# Fitting a nanobody to the acidic helix of immunity protein 50

An aspartate sits on a short helix of immunity protein 50, from a polymorphic toxin system of Betaproteobacteria. In the starting nanobody design, an arginine and a lysine both reach for its negative charge while an alanine rests against it.

Target sequence: MGVSTTLMTIDEDIHWHDSLILSVRITPEKDLIEMRLLYPEEWRSNSYAERTVIFENAYGYKEFEGPLEGSPTILSVAVVATHDRWSQLRIETNAGYREVFCVDAYLKAR

Starting nanobody: DVQLQASGGGSVQAGGSLRLSCVASQNLDDSAAVGWYRQVPGSQRERVALINPYKIKYAGSVEGRFTISRDNAKNSIYLQMNNLKPEDSAVYYCRAKDNGTYWGQGTQVTVSS

Predicted structure:
Amino acid sequence: MGVSTTLMTIDEDIHWHDSLILSVRITPEKDLIEMRLLYPEEWRSNSYAERTVIFENAYGYKEFEGPLEGSPTILSVAVVATHDRWSQLRIETNAGYREVFCVDAYLKAR
Amino acid sequence: DVQLQASGGGSVQAGGSLRLSCVASQNLDDSAAVGWYRQVPGSQRERVALINPYKIKYAGSVEGRFTISRDNAKNSIYLQMNNLKPEDSAVYYCRAKDNGTYWGQGTQVTVSS
């Protein structure tokens, strides 16, 4: 087993701040999690678009959130630990937090 | 499938400068995160610089000396390295995250005292 080349930058590769989580789709047979976001299009604009984040080789998706009207807003994402190829992500929201383990995460191309 | 071609490495004396280039085989989405990483044999690959539409980040050891930039018209990513030190010697790799994660083949930078 080789040394993982997935670096602790997943939390910085994507602009998570102020994205709204619209839905999460889990496809266990592919170890795939898809998170649909209302995502800021530009850093200086108030415009948003639907984008999907793909979590590859993902498992252990958990939500530790209380009740909220509407979709949770992401406040921050951190890589809290790594082991082998996997990163443990903590996604802070205005309703609590979520957790997922994955090898990589990226925005699906438009 | 995106292919990245890195170039611009070489040998230079301490205090010198080099400019690395990385060309993508096809257009990258404007939202793509792109960056430069480096690796010394026996160590883990470390991030040197990252750029996306919202931020630019540098490793603390290179801040103020290195500048990352991106030219979308040329599908190119650059790393301007000034005031080079022997500690900067490494193989430098470009990386792009655009519907997947892609790595260049690396270019050697050697800084002599």

Every structure and outcome here is predicted by computation rather than measured. Residues are numbered sequentially along each chain, not by an antibody scheme.

That aspartate is the target's D13, and its nanobody partners are R95, K97 and A33. Next door, the target's E12 forms salt bridges with the nanobody's R47 and K57. Of the nanobody's binding loops, CDR1 meets the target's R51, CDR2 reaches H15 and W43, and CDR3 follows the strand from D104 to L107. Each mutant is made from the running best, initially the starting design, and all substitutions are in the nanobody.

## S31V and Y54L

With S31V in CDR1 and Y54L in CDR2, the mutant comes out about level in the prediction. V31 trades serine's hydrogen bond to the target's R51 for packing against Y39 and L107. L54 still lies against the target's H15 and W43, but gives up tyrosine's contact with E42 and its hydrogen bonds to the P40 and E41 backbone. Gains and losses may cancel, and the starting design stays.

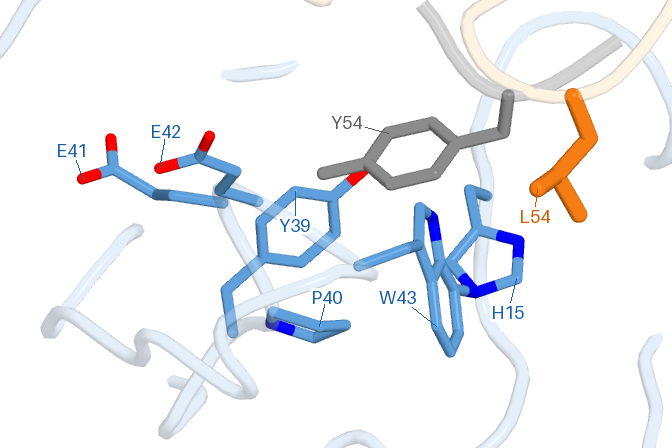
Y54L near the target's H15, E42 and W43, with the old side chain gray, the new one orange and target residues blue. Throughout, dashed lines are the polar contacts of just the one model drawn; the description keeps to bonds found in a majority of the models.

## K57Q

K57Q, in CDR2, underperforms in silico. Lysine lies against the target's E12 and forms a salt bridge with it, while the glutamine mutant cannot be placed reliably. Glutamine may be a poor compromise, keeping a long polar side chain beside E12 with no charge to offer it.

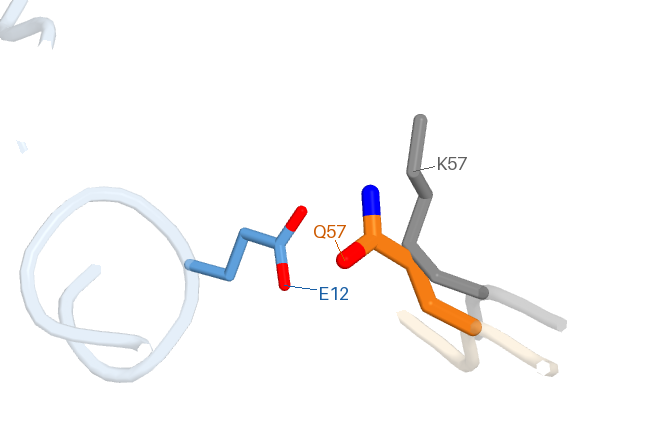
K57Q beside the target's E12.

## G100A

Adding a methyl group to CDR3 with G100A puts the mutant far behind in the prediction. G100 only grazes the target's Y106, and the alanine version has no dependable placement, so contacts do not explain the drop. The loop may need glycine's small size or its freedom to adopt unusual backbone angles.

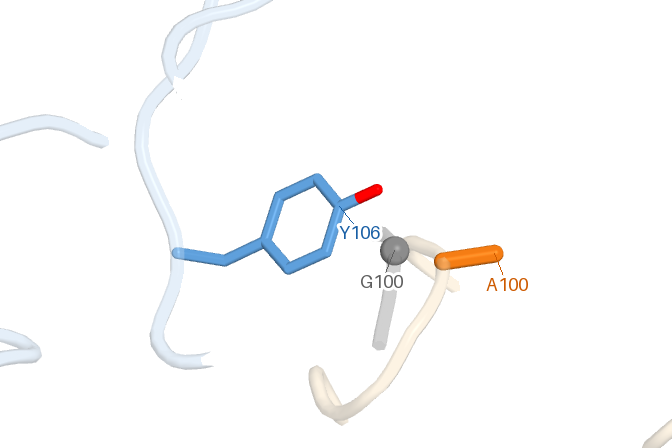
G100A next to the target's Y106.

## Y54N and N99V

Together, Y54N in CDR2 and N99V in CDR3 underperform badly in silico. In the running best, Y54 covers the target's H15, E42 and W43, while N99 pairs backbone to backbone with L107 and touches A109. The new contacts are uncertain. Asparagine may be too small and polar for the aromatic patch, or branched valine may disturb CDR3.

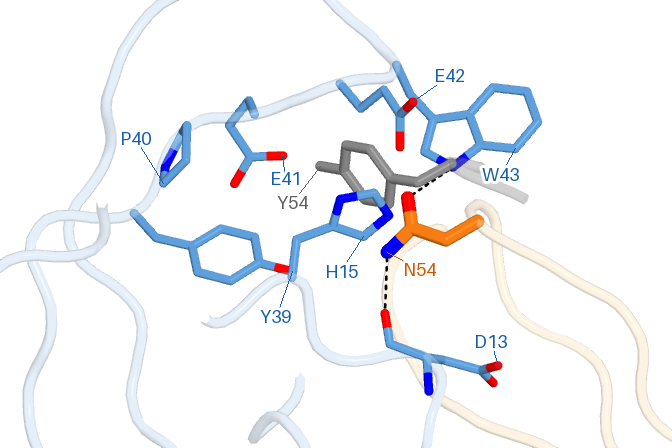
Y54N among the target's H15, E42 and W43.

## N52R and R95I

The mutant with N52R in CDR2 and R95I in CDR3 falls far behind in the prediction, with no clear binding arrangement. N52 had hydrogen-bonded to the backbone of the target's E12, and R95 had paired with D13. Isoleucine cannot form that salt bridge, and an arginine at 52 may crowd the helix, though the effects cannot be separated.

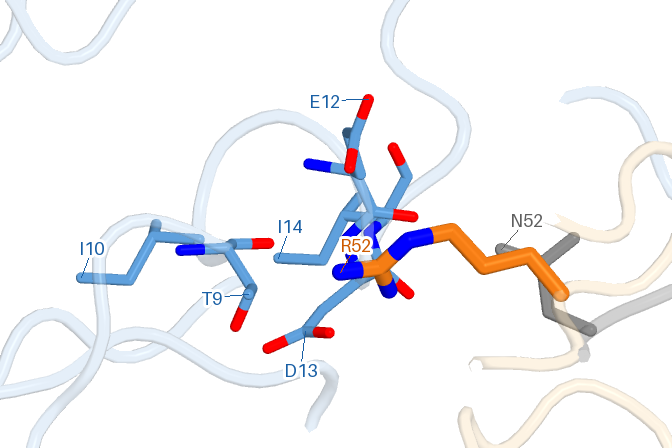
N52R overlaid on the earlier pose, by the target's T9, E12 and D13.

## A33M and G100N

Combining A33M in CDR1 with G100N in CDR3 underperforms by a wide margin in silico. Both enlarge a tiny residue: A33 sits against the target's D13, and G100 skims Y106. No trustworthy complex emerges, and crowding at either position could be responsible.

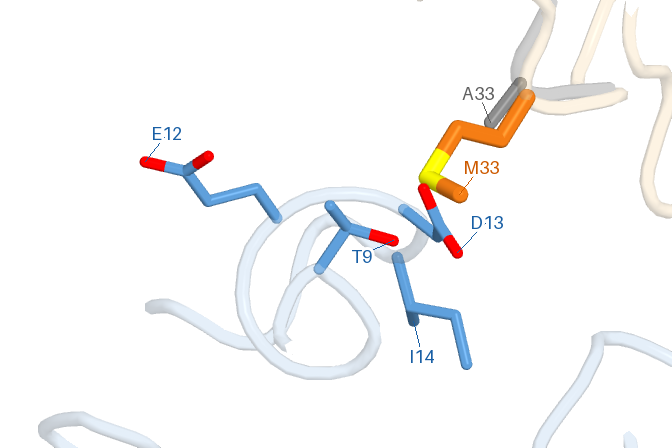
A33M overlaid on the earlier pose, near the target's E12, D13 and I14.

## D29E and R95G

D29E in CDR1 and R95G in CDR3 come out far behind in the prediction. The original residues form salt bridges, D29 with the target's R51 and R95 with D13, whereas the mutant's position is unresolved. Glutamate keeps its charge and glycine loses the whole side chain, so R95G is the likelier cause, although it is not tested alone.

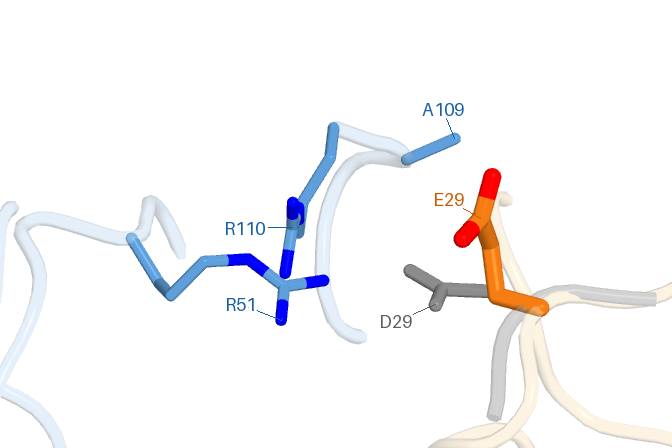
D29E overlaid on the earlier pose, with the target's R51, A109 and R110.

## A33L

On its own, A33L in CDR1 underperforms heavily in silico. Alanine's methyl group fits against the target's D13, and with leucine the model finds no convincing fit. A larger hydrophobic group probably lacks room where R95 and K97 converge on that aspartate. The same reasoning could apply to A33M. The starting design remains the running best.

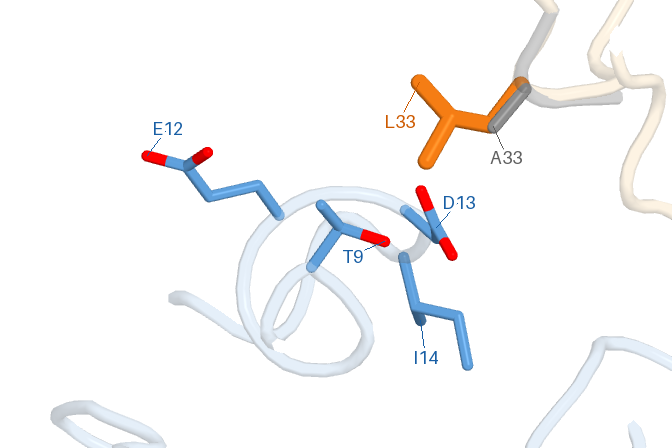
A33L overlaid on the earlier pose, beside the target's T9, E12 and D13.

## S31G and N99G

With S31G in CDR1 and N99G in CDR3, the mutant comes out ahead in the prediction and becomes the running best. G31 loses serine's hydrogen bond to the target's R51 and only brushes W43. Its neighbor D30, however, now lies against the target's W43, hydrogen-bonds to it and forms a salt bridge with R44.

G99 gives up contact with the target's A109 but keeps the backbone bond to L107, which needs no side chain. Elsewhere, N52 loses its bond to the target's E12. A more flexible CDR1 may be what lets D30 engage, but neither substitution can claim the gain alone.

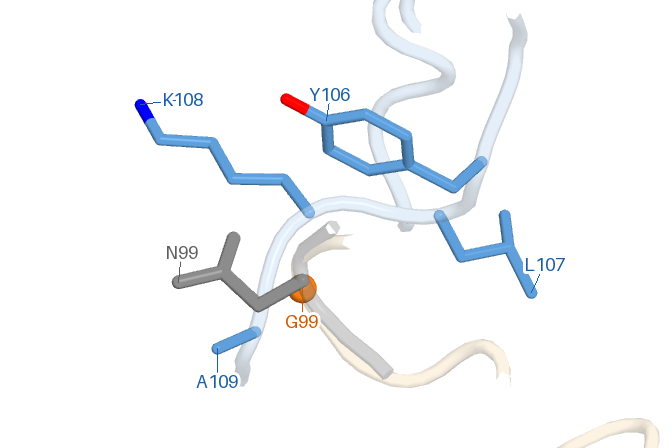
N99G along the target's Y106, L107, K108 and A109.

## Y54W and G99N

Y54W in CDR2, paired with the reversion G99N in CDR3, outperforms the running best in silico. Tryptophan keeps the contacts with the target's H15 and W43 and adds I14, giving up tyrosine's packing on E42 and its backbone hydrogen bonds. A broad, largely nonpolar ring plausibly suits this patch.

N99 retains the bond to the target's L107, rests against K108 and A109, and hydrogen-bonds to the A109 backbone. N52 also regains its bond to the target's E12, while D30 stops packing against W43. Either substitution could be helping. Both carry forward, leaving S31G and Y54W as the differences from the start.

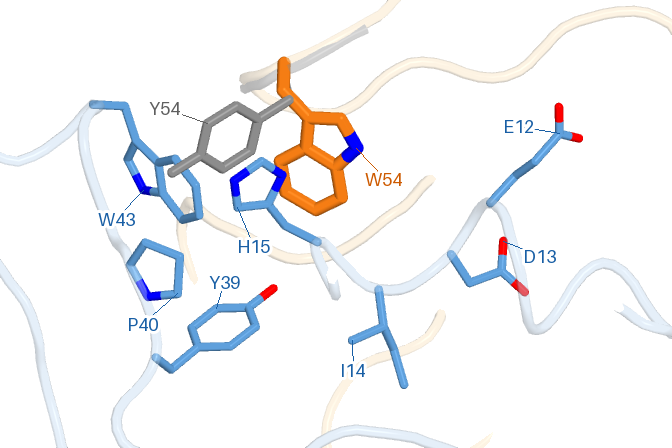
Y54W with the target's I14, H15 and W43.

## W54Y and K97Y

Restoring tyrosine with W54Y while adding K97Y in CDR3 leaves the mutant far behind in the prediction, its placement in doubt. W54 had covered the target's I14, H15 and W43. K97 had formed salt bridges with D13 and D104 and a hydrogen bond to the A105 backbone. Since earlier designs accommodate Y54, the larger problem is probably a bulky, neutral ring at 97, between acidic side chains.

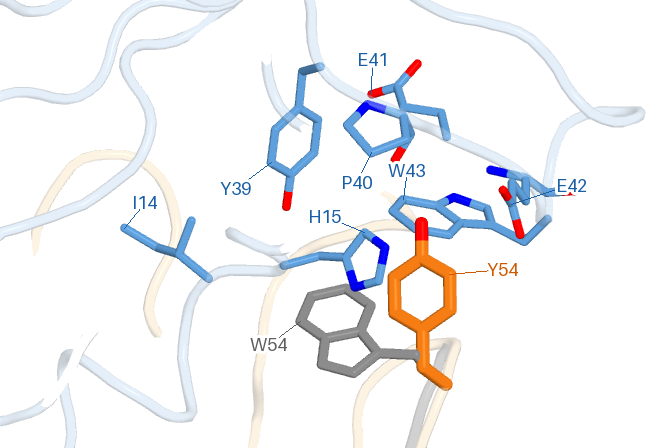
W54Y overlaid on the earlier pose, near the target's I14, H15 and W43.

## G100D

G100D in CDR3 sharply underperforms in silico. Glycine's contact with the target's Y106 is marginal, and the mutant gives no reliable structure to compare. Added negative charge may be unwelcome at this acidic site, but neutral alanine also fares badly, so a need for glycine itself is the simpler inference.

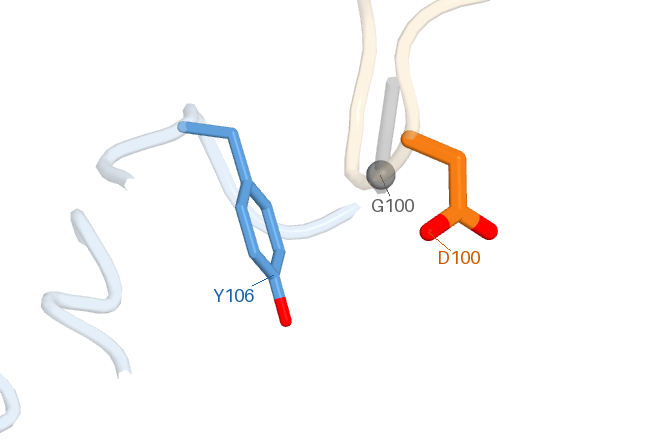
G100D beside the target's Y106.

## K57G

Removing a CDR2 side chain with K57G puts the mutant far ahead in the prediction, and it becomes the running best. The lysine's packing and salt bridge with the target's E12 disappear, and G57 makes no lasting contact. Instead, the nanobody's K55 pairs with E12. Framework residue Y37 gains contact with the target's M8, and K97 gains a hydrogen bond to the T6 backbone while losing its salt bridge to D13.

K57Q removes the same charge and comes out behind, albeit in an earlier design, so charge removal alone is an unlikely explanation. Glycine may provide room or flexibility that glutamine does not, allowing K55 to take over.

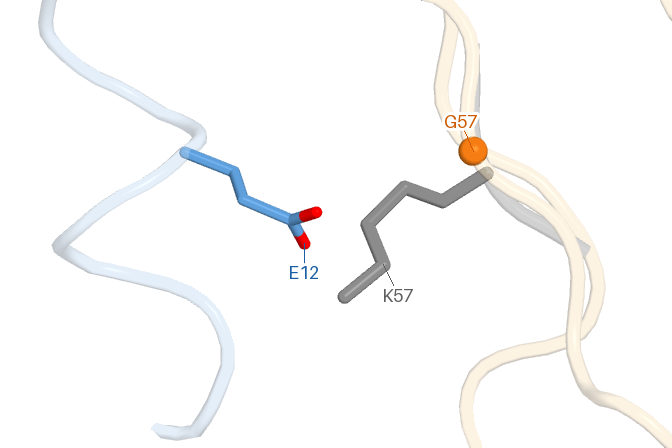
K57G near the target's E12.

## W54H and D98N

W54H in CDR2 with D98N in CDR3 underperforms greatly in silico, and the nanobody shifts on the target. W54 had spanned the target's D13, I14, H15 and W43. The smaller histidine keeps only H15 of these, turning to Y39, E42 and the P40 backbone. Position 98 swaps a faint touch on the target's L107 for one on A109.

The nanobody's D29 loses its salt bridges to R44 and R110, although it escapes the like charge of E41 and picks up A109 and the R110 backbone. Framework R45 gains contact with the target's L7. Losing tryptophan's broad surface may drive the shift, but D98N could also alter CDR3.

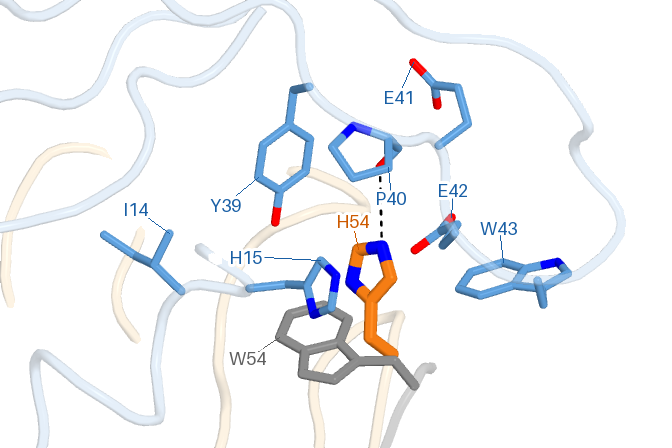
W54H among the target's H15, Y39, E42 and W43.

## P53V and N99F

The prediction places P53V in CDR2 plus N99F in CDR3 far behind, without a settled complex. In the running best, P53 leans on the target's W43, and N99 hydrogen-bonds to the backbone of L107 and A109. Valine may loosen a turn that proline holds, or phenylalanine may be too large beside the target's strand.

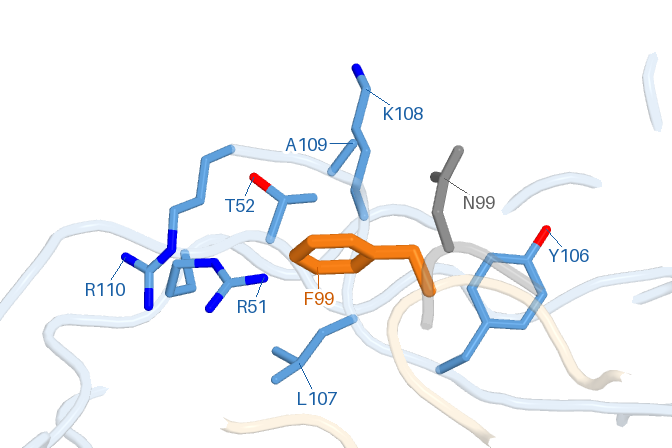
N99F overlaid on the earlier pose, by the target's L107, K108 and A109.

## K97H and G100M

K97H and G100M, both in CDR3, underperform severely in silico, and their contacts cannot be assigned. Histidine is shorter than lysine and mostly neutral, so it is unlikely to keep the salt bridge to the target's D104 or reach the T6 and A105 backbones. Methionine replaces the sensitive glycine near the target's Y106. Either could account for the loss.

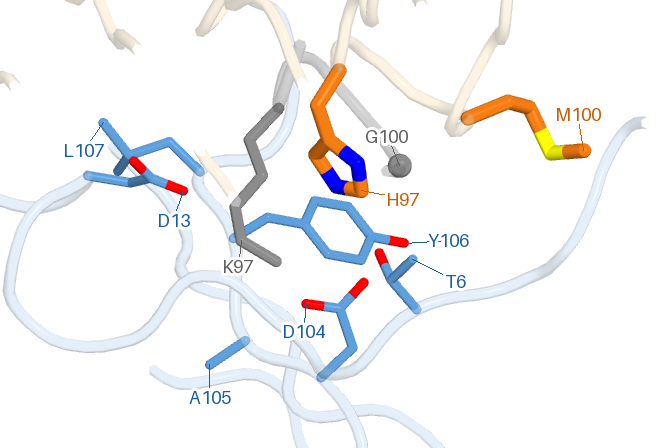
K97H and G100M with the target's T6, D13, D104, A105 and Y106.

## The design with S31G, Y54W and K57G

The best design overall carries S31G, Y54W and K57G. It comes out far ahead of the start in the prediction, with a confidently modelled interface.

Final nanobody: DVQLQASGGGSVQAGGSLRLSCVASQNLDDGAAVGWYRQVPGSQRERVALINPWKIGYAGSVEGRFTISRDNAKNSIYLQMNNLKPEDSAVYYCRAKDNGTYWGQGTQVTVSS

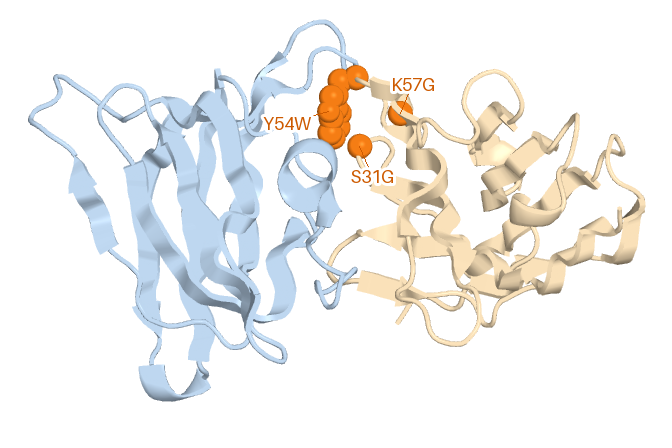
The whole final complex, with the target pale blue, the nanobody pale orange and side chains that differ from the start as orange spheres.

## What this target wants

The predictions favor positive side chains facing the target's acids: R47 and K55 at E12, R95 at D13, and K97 at D104. Mutants replacing R95 or K97 all fall far behind, though each carries another substitution. In CDR1 the charges reverse, with the nanobody's D29 meeting R44, R51 and R110, and D30 meeting R44.

A broad hydrophobic side chain is favored at 54, with tryptophan covering the target's I14, H15 and W43 in the best design and P53 alongside. N99 supplies hydrogen bonds to the target's L107 and A109 backbone, while framework residues Y37, R45 and W103 cover T5, M8 and T9.

Small residues matter too. The predictions favor alanine at 33, glycine at 57 and 100, and possibly glycine at 31. They argue against adding bulk at 33, any of the tested side chains at 100, or glutamine at 57, and more tentatively against smaller polar residues at 54 and hydrophobic ones at 99.